Replacements in a minibinder against archaeal alanine--tRNA ligase

The target is alanine--tRNA ligase from Archaea.

Target sequence: MHLRTSGGGSGGAVERDGVRYIILEGSGDLRNLQGMAAELTRDASQPTVAVLGSRDDGGKLLVSLTEDSLASERHEASEVLSAISGHIGGSGGGSPTIAQGGGSNPDGLDAALAAARTHLGLD

Starting binder sequence: SEEQAAEEERIIEEAERVFTPEEIKAFEEEFDKYFPDVTDPESKQASYAFMLLRKLNAAKRRQ

Computed backbone of the complex, before any changes:
Amino acid sequence: MHLRTSGGGSGGAVERDGVRYIILEGSGDLRNLQGMAAELTRDASQPTVAVLGSRDDGGKLLVSLTEDSLASERHEASEVLSAISGHIGGSGGGSPTIAQGGGSNPDGLDAALAAARTHLGLD
Amino acid sequence: SEEQAAEEERIIEEAERVFTPEEIKAFEEEFDKYFPDVTDPESKQASYAFMLLRKLNAAKRRQ
Repeated sequence: MHLRTSGGGSGGAVERDGVRYIILEGSGDLRNLQGMAAELTRDASQPTVAVLGSRDDGGKLLVSLTEDSLASERHEASEVLSAISGHIGGSGGGSPTIAQGGGSNPDGLDAALAAARTHLGLD
Repeated sequence: SEEQAAEEERIIEEAERVFTPEEIKAFEEEFDKYFPDVTDPESKQASYAFMLLRKLNAAKRRQ
């Protein structure tokens, strides 16, 4: 069964039970991903789980949850990161609401993002 | 970039204006707890500013 994301805009957002899920490949370094994640998860009235990746020199992953919201009640950022970071040959860490990491296998980024969808129950 | 670094400095300065010294100390401890391997000064500033921006966003909602 293949789920299509709603709308064709900003990377295929999916909403499920009041939480918006954004799982996409961005560009640039971890600093660029951090800025994007902060914007996507800003508003507690739109609880968001963002999983962002990049293929910069080595793979990069970032998981961000809107603070004090259904997103942070339902999920843990460090747990999501742990479930997916192996795909880019890496590791990382973080808090329950923000986690980040890098790895030596950027070619595994697509698999990491697919694993995030599976972990979050979106596929 | 130089523009990103300047923005990060503005975020840190804003957090120091918004939060008490005790809260800032707690945030520094939180950063050390969750990001112990981020030691490069440029990466440290970026990641710390990112954490603080989330704290600032949460604080603005309570206004």

All structures and binding outcomes here are predictions from modelled interfaces, not measurements.

The first mutant carries F50V in helix 3 of the binder, where Phe50 rests against the target's Gln34, Ala37, Ala38, Leu62 and Ile98. The replacement is predicted to diminish binding sharply. No reliable bound arrangement emerges, probably because valine is too short to cover this largely nonpolar patch between helix and strands. The starting design remains the baseline.

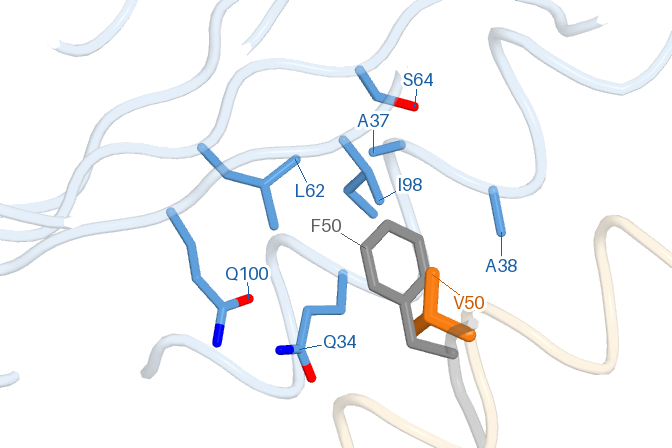
F50V beside target Gln34, Ala37, Ala38, Leu62 and Ile98, with the old side chain gray, the new one orange and target residues blue. Throughout, dashed lines are the polar contacts of just the one model drawn; the text goes by what most predictions agree on, which may be fewer bonds.

In helix 1, Q4H replaces a glutamine that lies against target Arg31 and hydrogen-bonds to target Asn32. The modelled interaction is essentially unchanged, and the replacement is not kept. His4 still touches Arg31 but lacks the Asn32 bond, and binder Arg61 loses its bond to the backbone of target Glu67. Neither bond appears essential.

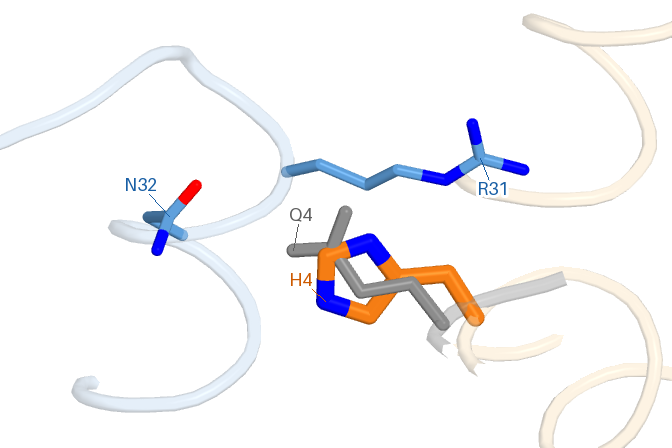
Q4H near target Arg31 and Asn32.

R61L alters the end of helix 3, where Arg61 hydrogen-bonds to the backbones of target Arg42 and Glu67 and touches Ala44. This mutant outperforms the baseline in silico and takes its place. Leu61 keeps only the Ala44 contact. In this setting, nonpolar packing may be worth more than bonds that require a long, flexible side chain to hold still.

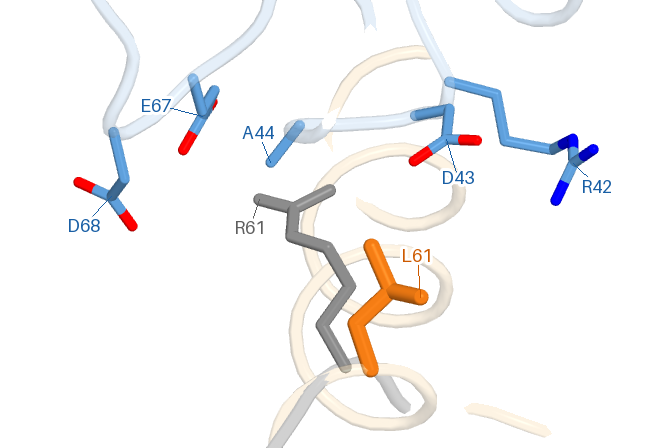
R61L with target Arg42, Ala44 and Glu67.

A46L enlarges a helix 3 alanine that sits against target Arg31. The modelled interaction gets much weaker, so Ala46 stays. The binder can no longer be placed with confidence, which suggests there is too little room for leucine beside the arginine.

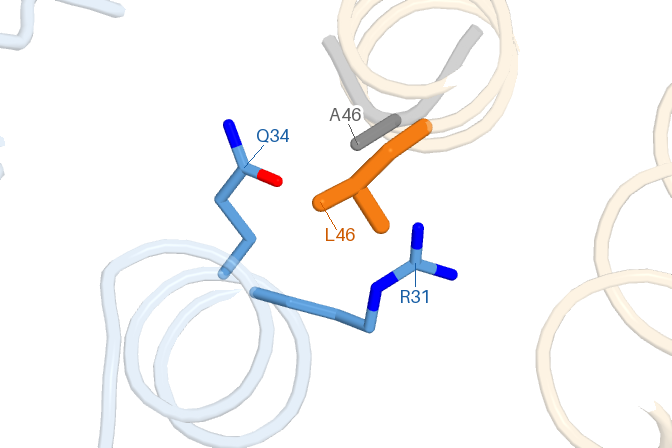
A46L next to target Arg31 and Gln34.

F50L puts an aliphatic side chain in place of the ring that spans the target's Ala37, Ala38, Leu62 and Ile98. It underperforms by a wide margin in silico and is dropped. With no dependable complex to inspect, the likely explanation is that hydrophobicity alone is insufficient and the patch needs the breadth of an aromatic ring.

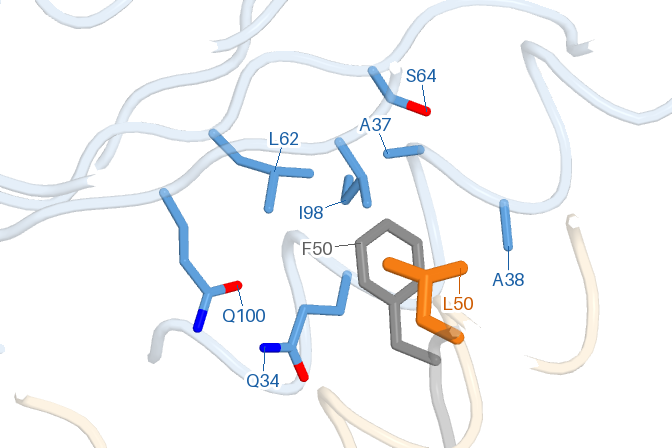
F50L among target Gln34, Ala37, Ala38, Leu62 and Ile98.

E8Q neutralizes the helix 1 glutamate that forms a salt bridge with target Arg31. Predicted binding is greatly diminished, and the baseline keeps Glu8. The mutant has no well-defined position on the target. Because glutamine is nearly the same size as glutamate, the negative charge is probably what matters.

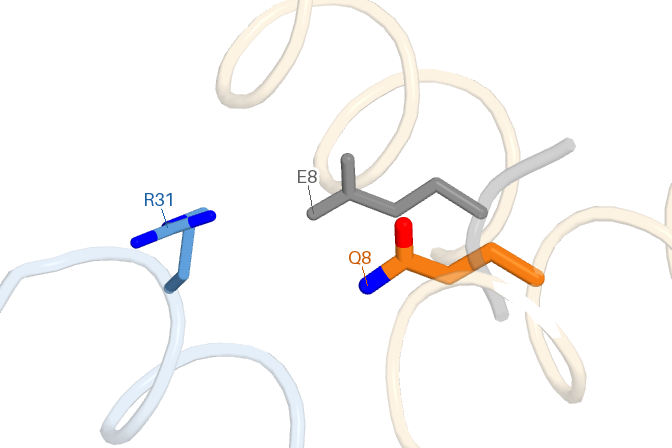
E8Q opposite target Arg31.

The next mutant combines Y34H, F50L and R54K. Binder Tyr34, in helix 2, lies over the target's Gly94, Ser95 and Pro96, and Phe50 covers the nonpolar patch. Binder Arg54 hydrogen-bonds to target Thr41, Ser64, Thr97 and the Leu65 backbone, touches Ile98 and pairs with Glu67. Together the replacements make the modelled interaction far weaker, and none is kept. No credible complex results. F50L was already damaging alone and could account for this, leaving the effects of the other two unknown.

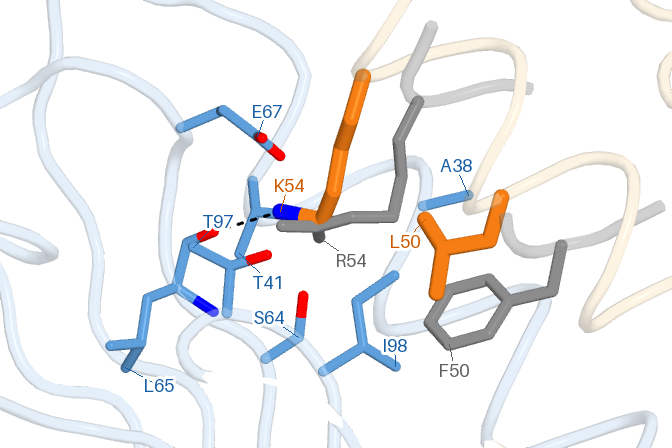
R54K and F50L with target Ala38, Thr41, Ser64, Glu67 and Ile98.

Y34I, S47K and K55R are introduced together. In the baseline, Tyr34 covers target Gly94 to Pro96, Ser47 in helix 3 hydrogen-bonds to target Gln34 and Gln100, and Lys55 only grazes target Glu67. The combination underperforms heavily in silico and is discarded. Its placement on the target is uncertain. Losing the flat ring or adding a long, charged lysine at position 47 could be responsible, but the effects cannot be separated.

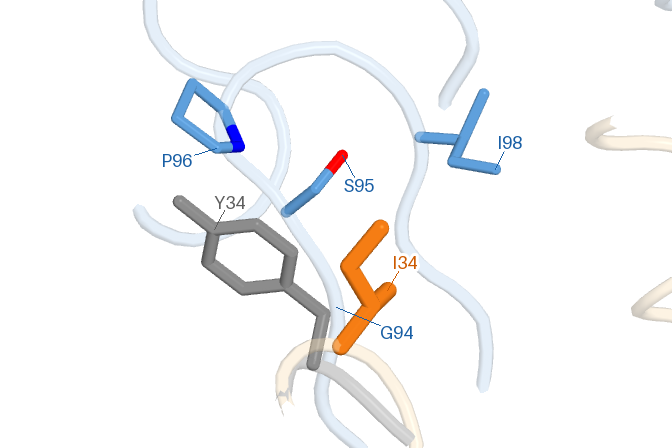
Y34I, superimposed on the baseline pose, with target Gly94, Ser95, Pro96 and Ile98.

S47Y exchanges the serine bonded to target Gln34 and Gln100 for a large aromatic residue. The modelled interaction weakens severely, and the baseline is unchanged. No convincing docked structure is found, perhaps because a long, rigid tyrosine cannot fit where helix 3 approaches these glutamines.

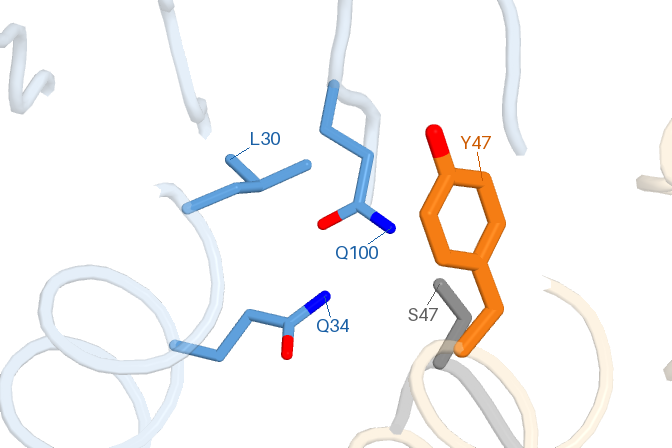
S47Y near target Leu30, Gln34 and Gln100.

N57Q adds one methylene group to a helix 3 asparagine that touches target Arg42. This replacement is predicted to boost binding and joins Leu61 in the baseline. Gln57 keeps the Arg42 contact and hydrogen-bonds to the backbone of target Ala38, so the extra reach plausibly helps. Elsewhere, binder Glu42 gains a salt bridge with target Arg31, which may also contribute, while binder Arg54 loses its bond to the backbone of target Thr97.

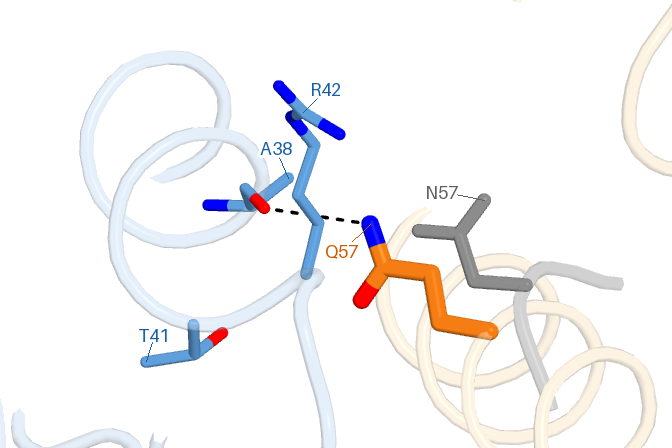
N57Q alongside target Ala38, Thr41 and Arg42.

F50D places a short acidic side chain where phenylalanine meets the target's Ala37, Ala38, Leu62 and Ile98. In silico the mutant underperforms drastically, and Phe50 is retained. The model offers no trustworthy binding mode. Aspartate would both leave the patch underfilled and bring a charge against nonpolar groups, a likely double penalty.

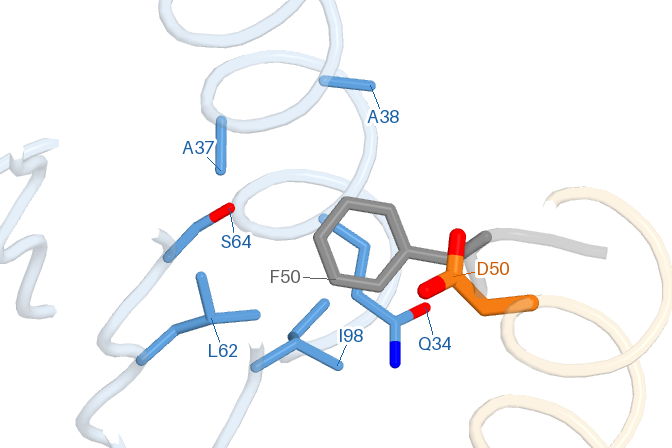
F50D with target Gln34, Ala37, Ala38, Leu62 and Ile98.

R54Q replaces an arginine that, in the current baseline, hydrogen-bonds to target Ser64 and the Leu65 backbone and leans on Glu67 and Ile98. The modelled interaction gets much stronger, making this mutant the baseline. Gln54 preserves both bonds and the Ile98 contact and adds a hydrogen bond to target Thr97, while binder Phe50 now also touches target Ser64. A shorter, neutral side chain may satisfy these polar groups without the cost of burying arginine's bulk and charge.

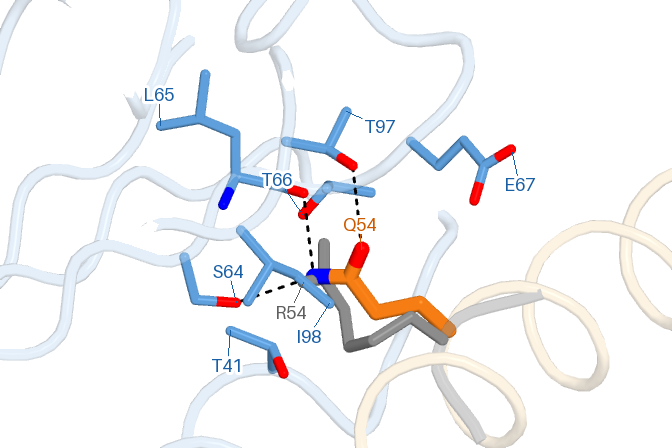
R54Q among target Ser64, Leu65, Glu67, Thr97 and Ile98.

F35G removes the side chain of a binder loop residue that rests on target Gly94, Ile98 and Gln100. Binding is predicted to diminish steeply, so the replacement is rejected. Gly35 makes no lasting contact. Although binder Pro36 now touches target Gln100, binder Tyr34, Ser47 and Phe50 lose their contacts with target Pro96, Gln100 and Ser64, respectively. The ring seems both to supply packing and to keep its neighbors seated.

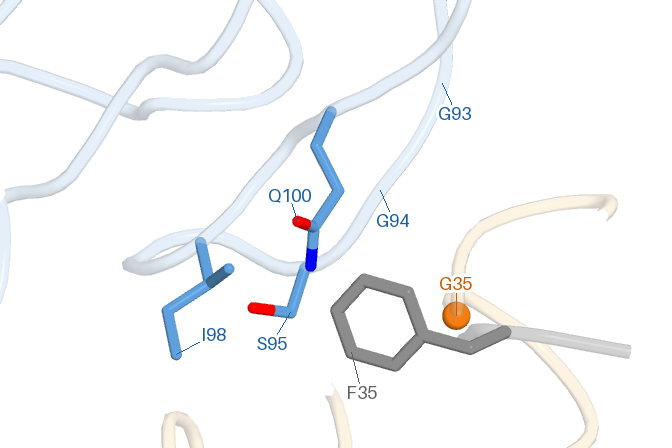
F35G beside target Gly94, Ile98 and Gln100.

With E8K, the binder glutamate paired with target Arg31 becomes positively charged. The modelled interaction becomes far weaker, and Glu8 stays. No reliable complex is obtained. Repulsion from Arg31 is plausible, though E8Q suggests that losing the negative charge is enough.

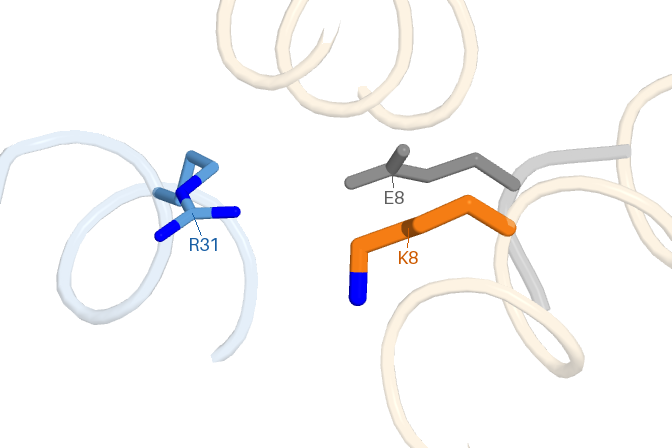
E8K and target Arg31.

F35Y adds a hydroxyl to the loop phenylalanine lying on target Gly94, Ile98 and Gln100. The mutant strongly underperforms in silico and is set aside. Tyr35 still touches Gly94 and Gln100 but trades packing against Ile98 for a hydrogen bond to its backbone, and the bridge from binder Glu42 to target Arg31 disappears. The new bond may not repay the cost of stripping water from the hydroxyl and shifting the ring.

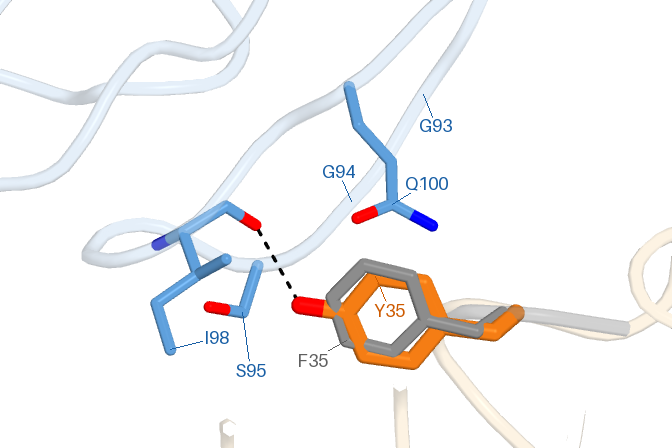
F35Y near target Gly94, Ile98 and Gln100.

Another mutant brings S47L, Q54H and L61R into helix 3. Beforehand, Ser47 bonds to target Gln34 and Gln100, Gln54 bonds to target Ser64, Thr97 and the Leu65 backbone, and Leu61 touches target Ala44 and Ser45. The set is predicted to boost binding, and all three enter the baseline. Leu47 lies against target Gln100, which binder Phe35 no longer touches. His54 keeps the bond to target Ser64 and the contact with Ile98, and the restored Arg61 bonds to the backbone of target Glu67. Better packing may offset the lost hydrogen bonds, but no single replacement can be credited, and Arg61 was less favorable than leucine when compared alone.

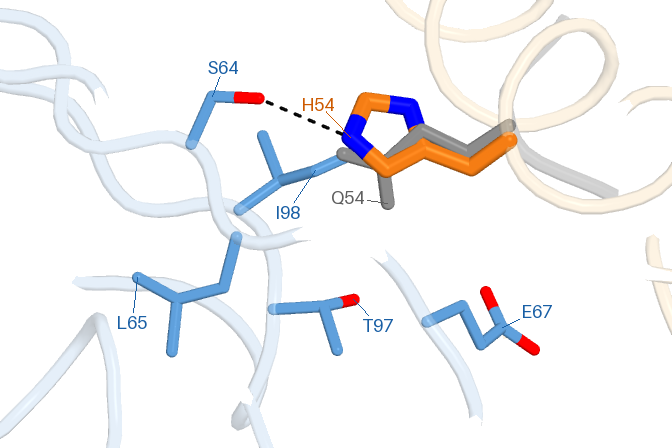
Q54H with target Ser64, Leu65, Thr97 and Ile98.

A5D puts an acid at a helix 1 position where alanine only brushes target Arg31. Predicted binding stays about level, and Ala5 is kept. Asp5 forms a salt bridge with Arg31 while binder Glu42 loses its own, so one charge pair appears simply to substitute for another.

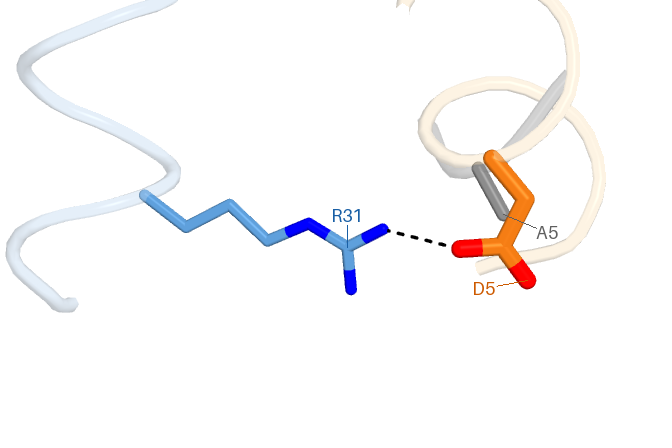
A5D next to target Arg31.

F35L swaps the loop ring, now resting on target Gly94 and Ile98, for a branched side chain. The modelled interaction is much weaker, and the baseline stands. Leu35 touches the same residues, so the local contacts do not explain the result. Elsewhere, binder Glu42, Phe50 and Lys55 lose contacts with target Arg31, Ser64 and Glu67, respectively, while binder Gln57 gains contacts with target Ala38 and Arg42, and binder Ala58 with target Glu67. These shifts suggest that the binder sits less favorably without the ring.

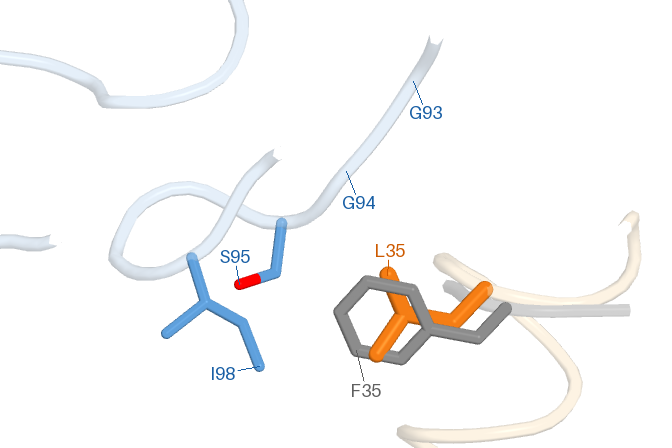
F35L beside target Gly93, Gly94, Ser95 and Ile98.

Q4Y, F35Q and K55R change three separate sites. Gln4 touches target Arg31, Phe35 lies on target Gly94 and Ile98, and Lys55 now forms a salt bridge with target Glu67. This combination is predicted to diminish binding greatly and is not adopted. Its bound position cannot be established. The loss of Phe35 is a reasonable suspect given the other mutants there, although the accompanying replacements may contribute.

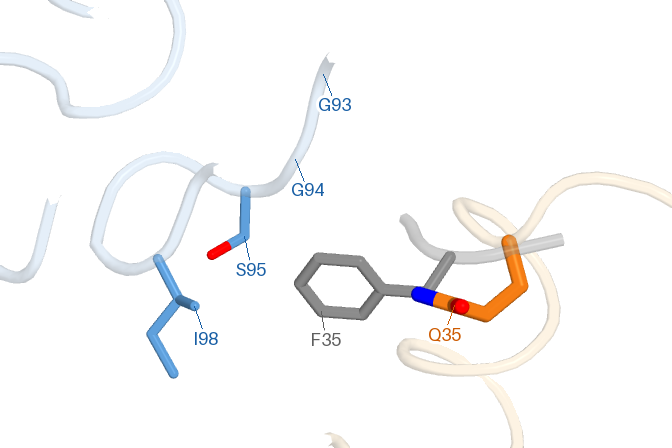
F35Q, superimposed on the baseline pose, with target Gly93, Gly94, Ser95 and Ile98.

The best design overall differs from the start by S47L, R54H and N57Q, with position 61 back at arginine. It far outperforms the starting binder in silico, and its interface is predicted with confidence.

Final binder sequence: SEEQAAEEERIIEEAERVFTPEEIKAFEEEFDKYFPDVTDPESKQALYAFMLLHKLQAAKRRQ

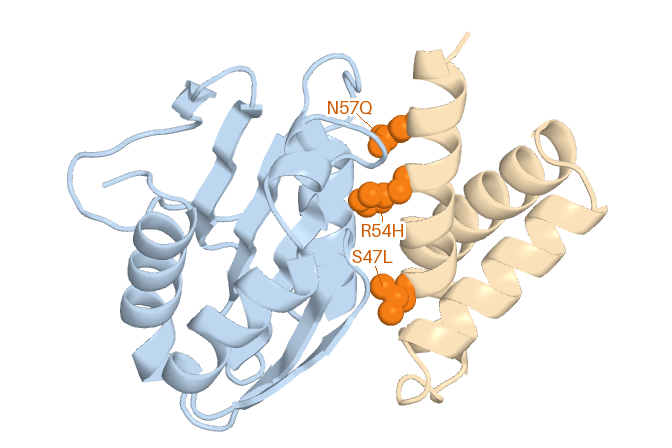
The final complex, with the target pale blue, the binder pale orange and side chains that differ from the start as orange spheres.

The predictions favor a binder built around two phenylalanines and an acid. Phe50 covers the target patch formed by Ala37, Ala38, Leu62 and Ile98, and Phe35 lies on target Gly94 and Ile98. Smaller side chains fare poorly at both positions, as does an added hydroxyl at position 35. Target Arg31 calls for a negative charge at binder position 8 and a small residue at position 46, while a further acid at position 5 brings no clear gain. Binder Tyr34 covers target Gly94 to Pro96 and is reasonable to keep, although it is never changed alone.

The predicted gains come along helix 3. Position 54 favors a side chain shorter than arginine that still hydrogen-bonds to target Ser64 and touches Ile98, with glutamine supported on its own and histidine only in combination. Position 57 favors glutamine over asparagine, and position 47 accepts serine or, in combination, leucine. The models argue against tyrosine at position 47, added bulk at position 46, a neutral or positive residue at position 8, and giving up either phenylalanine.